User: The target is plasmid stabilization protein: MKLALSRAAAAELDELLGYVGERNPSAAAHVEASLRQTFDRICRYPEAAERVEQRPAVRRVPLVRYPYVIYYELSPDTVTILRILHGARRQPWSAEGDEP

The starting nanobody, numbered sequentially along its chain, is: QVQLVESGGGLVQAGGSLRLSCAASGYTSSIYSMGWYRQAPGKERELVAGIIWFVGVTYYADSVKGRFTISRDNAKNTVYLQMNSLKPEDTAVYYCAAKLLNNLRYPYWGQGTQVTVSS

All structures and outcomes here are computed predictions, untested by experiment.

The first candidate is p.Trp53Phe in the binder's CDR2, where Trp53 has no consistent target contact. How is binding affected?

Expert: It isn't, really, according to the prediction. Phe53 also makes no lasting contact, which may explain the tolerance, though binder Tyr59 now meets target Ala10. The starting design remains the parent sequence.

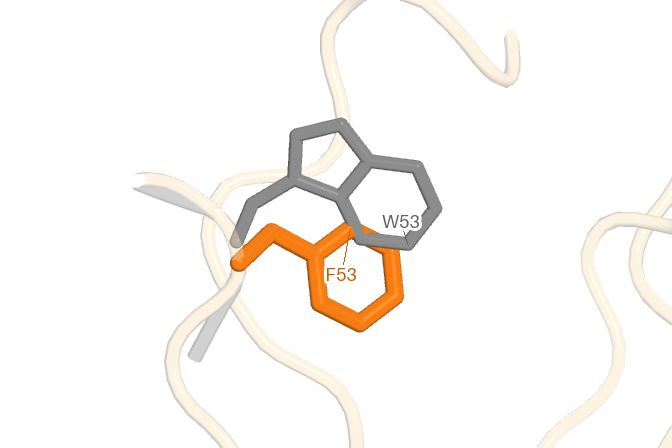
The p.Trp53Phe site, with the old side chain gray and the new one orange; target residues, blue in close-ups, are too distant to appear. Throughout, dashed lines are the polar contacts of just the one model drawn; a bond that most other predictions lack is treated as absent in the text.

User: In CDR1, Tyr32 rests against target Leu17. Pick the word for binding with p.Tyr32Val: stronger or weaker?

Expert: Weaker, by a large predicted margin. No reliable binding arrangement emerges, perhaps because valine is too short to replace the ring against the target helix.

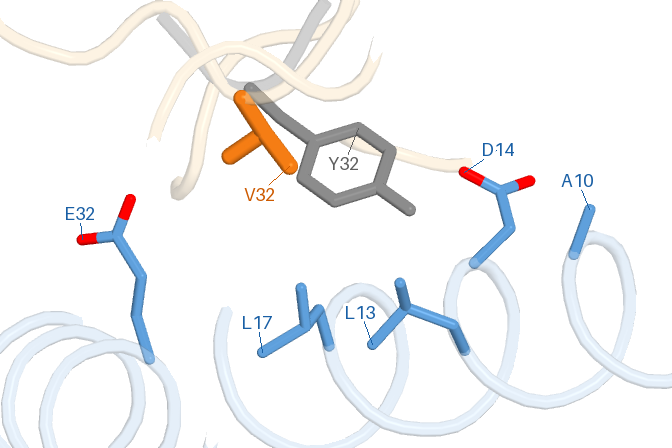
The p.Tyr32Val edit with target Ala10, Leu13, Asp14, Leu17 and Glu32.

User: Arg105 in CDR3 forms a salt bridge with target Glu22. How would binding shift with p.Arg105Ser?

Expert: It would likely weaken. The binder's modelled placement becomes uncertain. Serine is short and uncharged, so losing the bridge plausibly matters in this parent sequence.

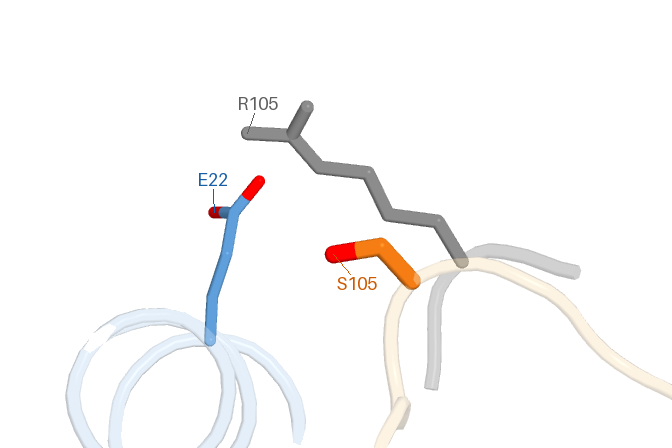
The p.Arg105Ser edit with target Glu22.

User: What would you anticipate from p.Tyr32Ser, which removes the binder ring lying against target Leu17?

Expert: A decline in predicted binding, again without a dependable complex. A small polar residue apparently cannot stand in for the ring either, so Tyr32 stays.

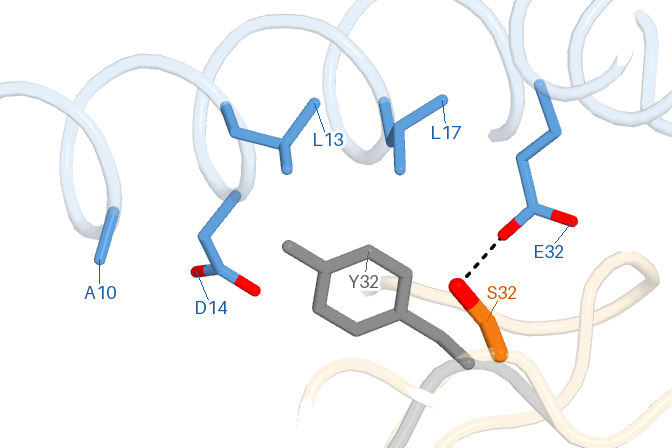
The p.Tyr32Ser edit with target Ala10, Leu13, Asp14, Leu17 and Glu32.

User: Val55 in CDR2 touches target Leu3 and Phe39. How is binding affected by p.Val55Ile?

Expert: Positively, in the prediction. Ile55 keeps those contacts and also reaches target Arg36. Its extra carbon may better fill the largely hydrophobic space between the target's strand and helix. The edit joins the parent sequence.

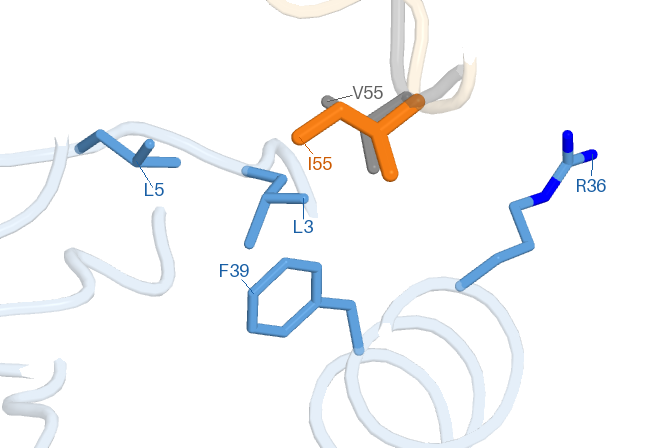
The p.Val55Ile edit with target Leu3, Leu5, Arg36 and Phe39.

User: Neighboring Phe54 sits against target Leu13, Glu32, Leu35 and Arg36. Is binding stronger or weaker with p.Phe54Val?

Expert: Much weaker, as computed, and the binder has no convincing position on the target. Valine probably cannot span the helical surface that the phenyl ring covers.

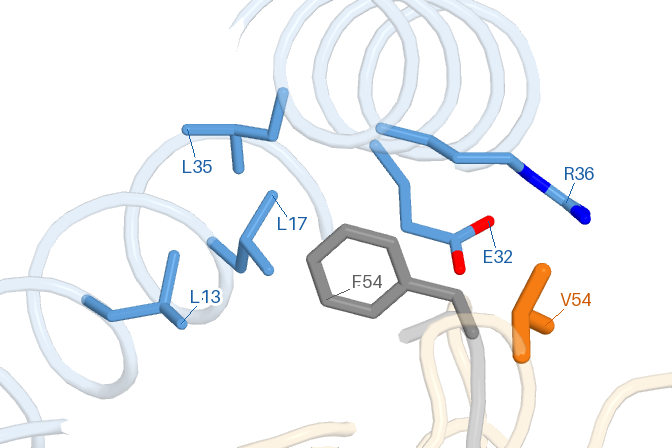
The p.Phe54Val edit with target Leu13, Leu17, Glu32, Leu35 and Arg36.

User: Leu104 in CDR3 lies on target Leu17 and Gly18. How would binding shift with p.Leu104Thr?

Expert: It is not expected to shift. Thr104 hydrogen bonds to the backbone of target Asp14 and Gly18. Binder Val57, Tyr59 and Leu101 pick up target Ala4, Ala10 and Glu32, respectively, while binder Phe54 loses target Leu13. The new interactions may offset the lost packing. The parent sequence keeps Leu104.

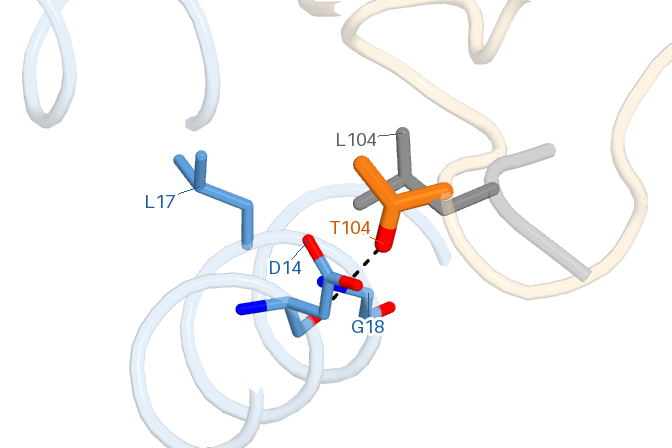
The p.Leu104Thr edit with target Asp14, Leu17 and Gly18.

User: With p.Phe54Tyr, a hydroxyl is added to the binder ring that contacts target Leu13, Glu32, Leu35 and Arg36. What outcome would you anticipate?

Expert: A steep decline in predicted binding. There is no trustworthy complex to inspect, but the hydroxyl may be hard to fit or costly to bury among the target's leucines.

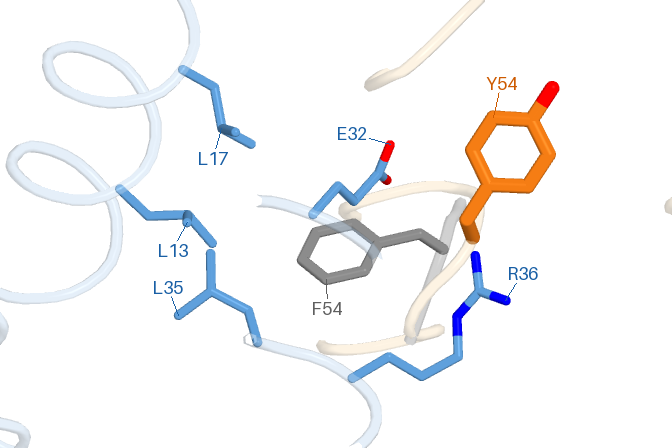
The p.Phe54Tyr edit with target Leu13, Leu17, Glu32, Leu35 and Arg36.

User: Val57 in CDR2 contacts Leu3 and Leu5 on the target's strand. How is binding affected by p.Val57Ala?

Expert: Positively, as modelled. Ala57 still touches both leucines, and binder Thr58 now forms backbone-to-backbone hydrogen bonds with them. Binder Ile52 gains target Leu5, although binder Phe54 loses target Leu13. The smaller side chain probably lets the backbones approach and pair as in a beta sheet. This edit is carried forward alongside Ile55.

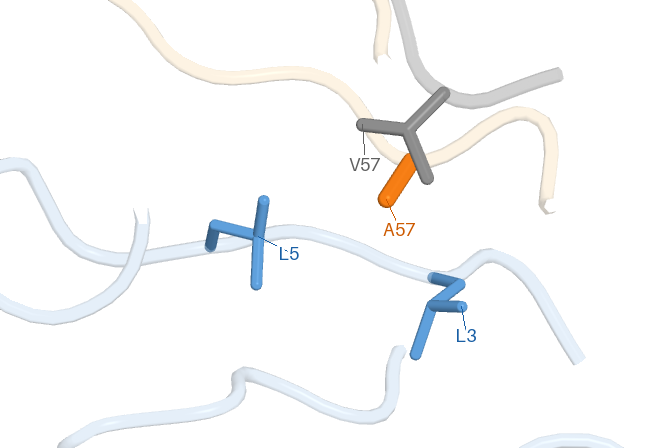
The p.Val57Ala edit with target Leu3 and Leu5.

User: Binder Arg105 now both leans on target Glu22 and pairs with its charge. Stronger or weaker with p.Arg105Lys?

Expert: Neither; predicted binding is about equal. Lysine, also positive, preserves the salt bridge, while binder Leu104 slips off target Gly18. The parent sequence is unchanged.

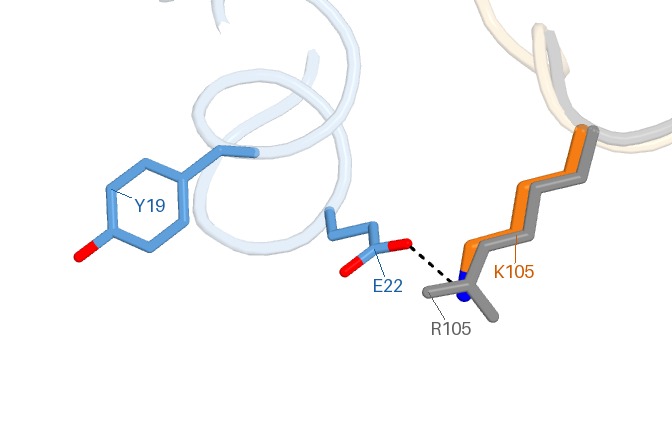
The p.Arg105Lys edit with target Tyr19 and Glu22.

User: In this parent sequence, Phe54 touches target Glu32, Leu35 and Arg36, with a backbone hydrogen bond to Arg36. How would binding shift with p.Phe54Tyr now?

Expert: It would likely weaken. In the modelled complex, Tyr54 keeps target Glu32 and Arg36 but loses Leu35 and the hydrogen bond. Binder Tyr32 also loses a hydrogen bond to target Asp14, and binder Ile52 leaves target Leu5. The hydroxyl seems to disturb the surrounding fit, so Phe54 stays.

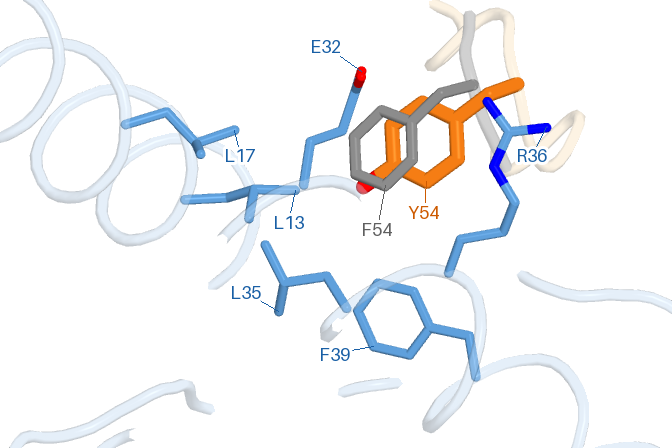
The p.Phe54Tyr edit with target Leu13, Leu17, Glu32, Leu35, Arg36 and Phe39.

User: Binder Ile55 contacts target Leu3, Arg36 and Phe39. What would you anticipate from reverting it with p.Ile55Val?

Expert: Essentially no change in predicted binding. Valine now reaches the same residues, which suggests that the extra carbon matters less once Ala57 and the backbone pairing are present. The parent sequence retains Ile55.

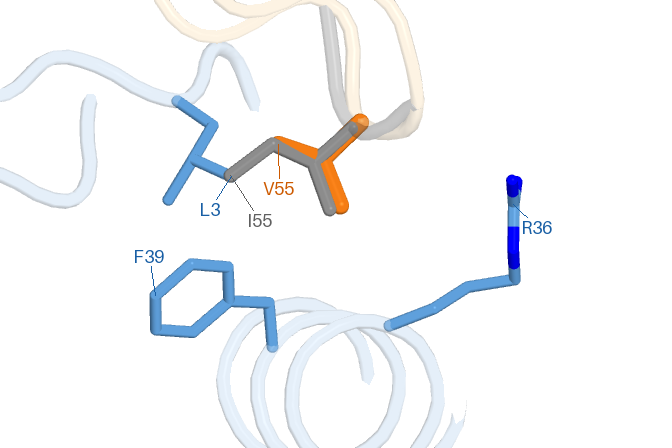
The p.Ile55Val edit with target Leu3, Arg36 and Phe39.

User: Asn102 in CDR3 only grazes target Gly21. How is binding affected by p.Asn102Glu?

Expert: Hardly at all, by the prediction. Glu102 finds no stable partner, and binder Leu101 loses target Leu17. The position probably lies too near the rim for the new charge to matter, and the edit is not kept.

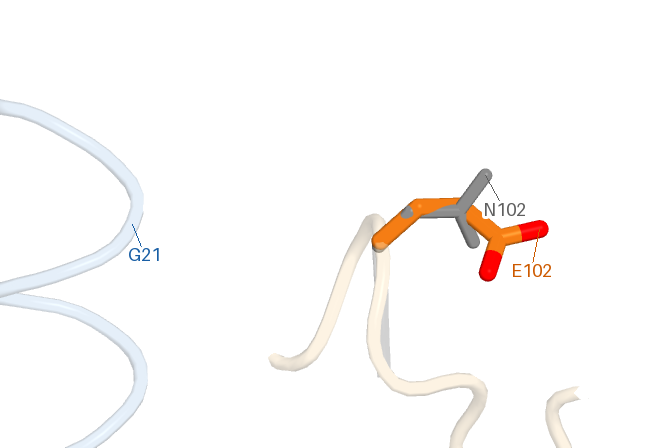
The p.Asn102Glu edit with target Gly21.

User: Binder Arg105 still rests on target Glu22 and bridges to it. Is p.Arg105Ser stronger or weaker in the current parent sequence?

Expert: Neither; this time computed binding is about equal. Ser105 makes no persistent contact, and binder Leu104 loses target Gly18. The same edit hurt earlier, so the revised CDR2 may have made the bridge dispensable. Arg105 nevertheless stays.

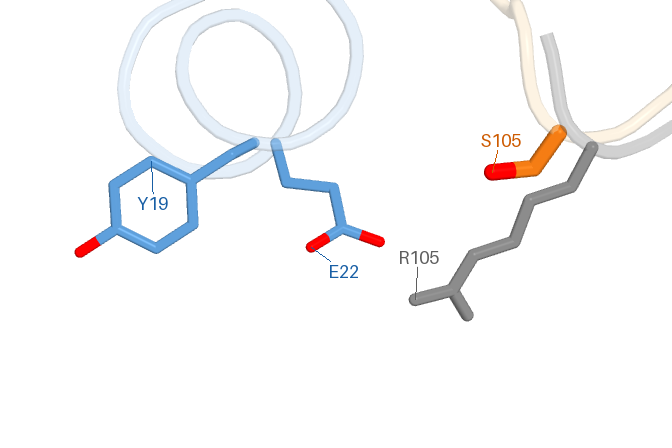
The p.Arg105Ser edit with target Tyr19 and Glu22.

User: Binder Tyr32 now lies against target Leu13 and Leu17 and hydrogen bonds to Asp14. How would binding shift with p.Tyr32Ile?

Expert: It is expected to weaken. Ile32 merely brushes target Leu17 and Glu32, and binder Leu101 loses target Leu17. Hydrophobicity alone seems insufficient: isoleucine, valine and serine all lack tyrosine's broad ring and long reach.

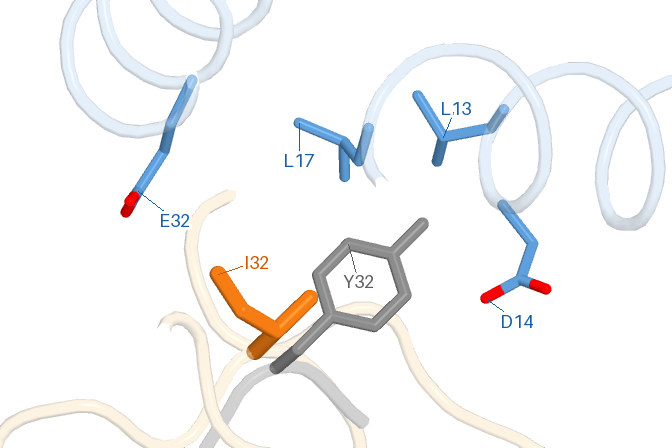
The p.Tyr32Ile edit with target Leu13, Asp14, Leu17 and Glu32.

User: Lys99 in CDR3 makes a salt bridge with target Asp14. What would you anticipate from p.Lys99Tyr?

Expert: A large decline in predicted binding. Tyr99 fails to engage the target, binder Leu101 comes off target Leu17, and binder Arg105 loses its bridge to target Glu22. The lysine's charge pair may hold much of CDR3 in place.

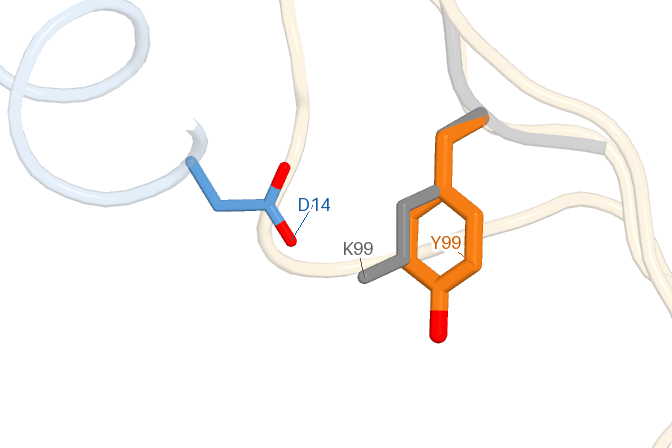
The p.Lys99Tyr edit with target Asp14.

User: How is binding affected by p.Lys99Glu, which reverses the binder's charge in that same pair with target Asp14?

Expert: Negatively, and the predicted loss is large. Glu99 puts a negative charge near target Asp14, presumably turning attraction into repulsion. Binder Leu101 gains target Glu32, while binder Leu104 loses target Gly18. The parent sequence keeps Lys99.

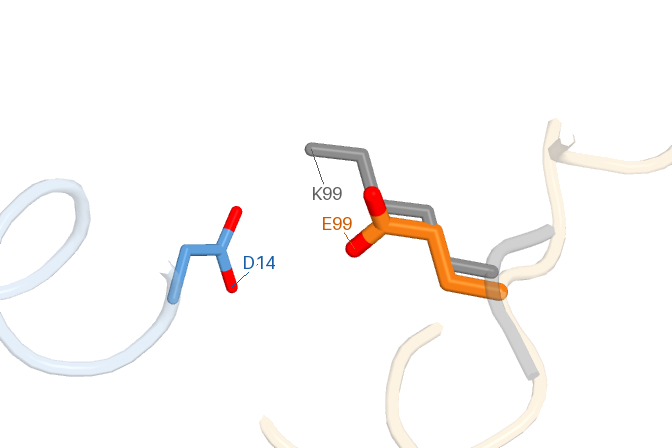
The p.Lys99Glu edit with target Asp14.

User: Leu101 in CDR3 touches target Leu17 and Ala28. Stronger or weaker with p.Leu101Arg?

Expert: Stronger, in the prediction. Arg101 lies along target Glu32 and forms a salt bridge with it. Binder Phe54 gains packing against target Leu17 and loses it against Arg36, while binder Tyr32 leaves target Leu13. A long, positive side chain probably suits this acidic spot better than leucine does. This candidate becomes the parent sequence.

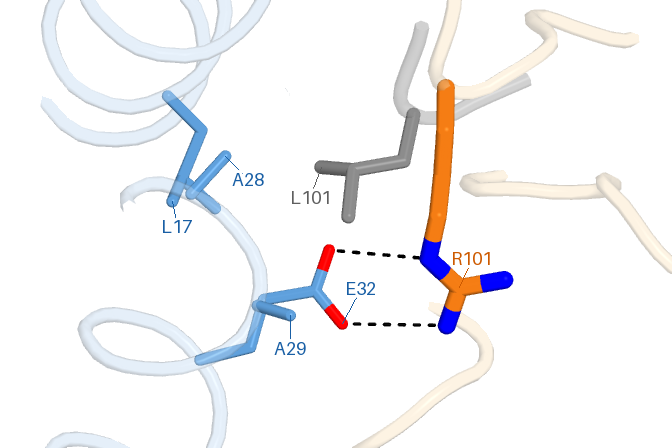
The p.Leu101Arg edit with target Leu17, Ala28, Ala29 and Glu32.

User: Thr58 in CDR2 pairs its backbone with those of target Leu3 and Leu5. How would binding shift with p.Thr58Leu?

Expert: It is predicted to weaken. Leu58 keeps the same hydrogen bonds, so the contacts do not explain the loss. One possibility is that beta-branched threonine better supports an extended strand. Thr58 stays.

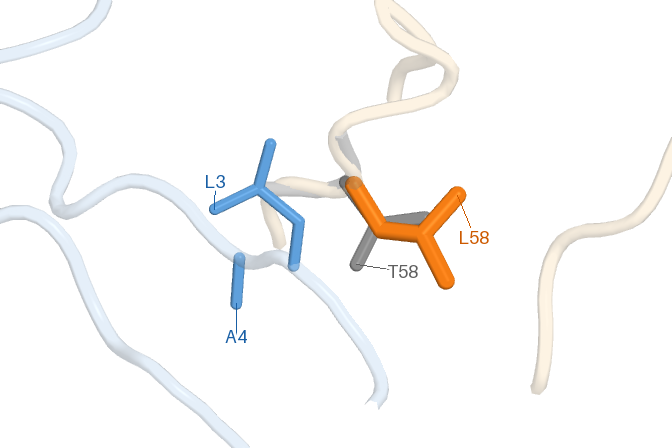
The p.Thr58Leu edit with target Leu3 and Ala4.

User: Which candidate is best overall?

Expert: The one combining p.Val55Ile, p.Val57Ala and p.Leu101Arg, which is predicted to bind far better than the starting design and has a confidently modelled interface.

Its sequence is: QVQLVESGGGLVQAGGSLRLSCAASGYTSSIYSMGWYRQAPGKERELVAGIIWFIGATYYADSVKGRFTISRDNAKNTVYLQMNSLKPEDTAVYYCAAKLRNNLRYPYWGQGTQVTVSS

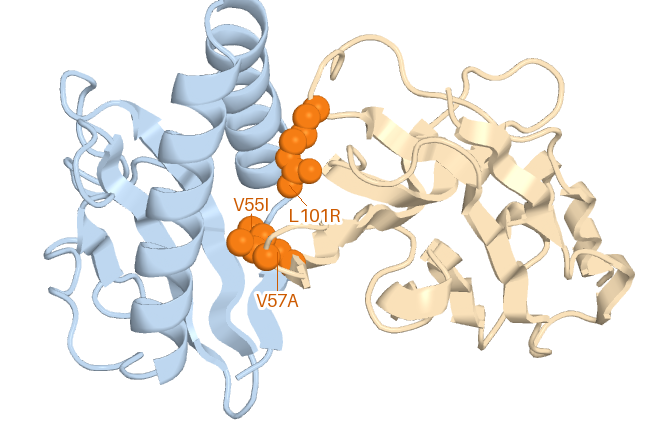
The whole final complex, with the target pale blue, the binder pale orange and the side chains that differ from the start as orange spheres.

User: What does this target want from a binder?

Expert: The predictions favor a CDR2 that pairs with the target's strand at Leu3 and Leu5, using a small alanine at binder position 57 and threonine rather than leucine at 58. Binder position 55 suits a branched hydrophobic residue against target Leu3, Arg36 and Phe39, with isoleucine and valine comparable once Ala57 is present.

Against the target's helices, they favor phenylalanine at binder position 54, and tyrosine at 32 to reach target Leu17 and Asp14. They also favor positive side chains facing the target's acids: binder Lys99 at Asp14 and binder Arg101 at Glu32. Binder positions 53, 102 and 104 tolerate the edits tried, as does 105 after CDR2 is revised.

For predicted binding, the edits to avoid in the binder are shrinking Tyr32, shrinking Phe54 or giving it a hydroxyl, putting leucine at 58, and removing or reversing the charge of Lys99.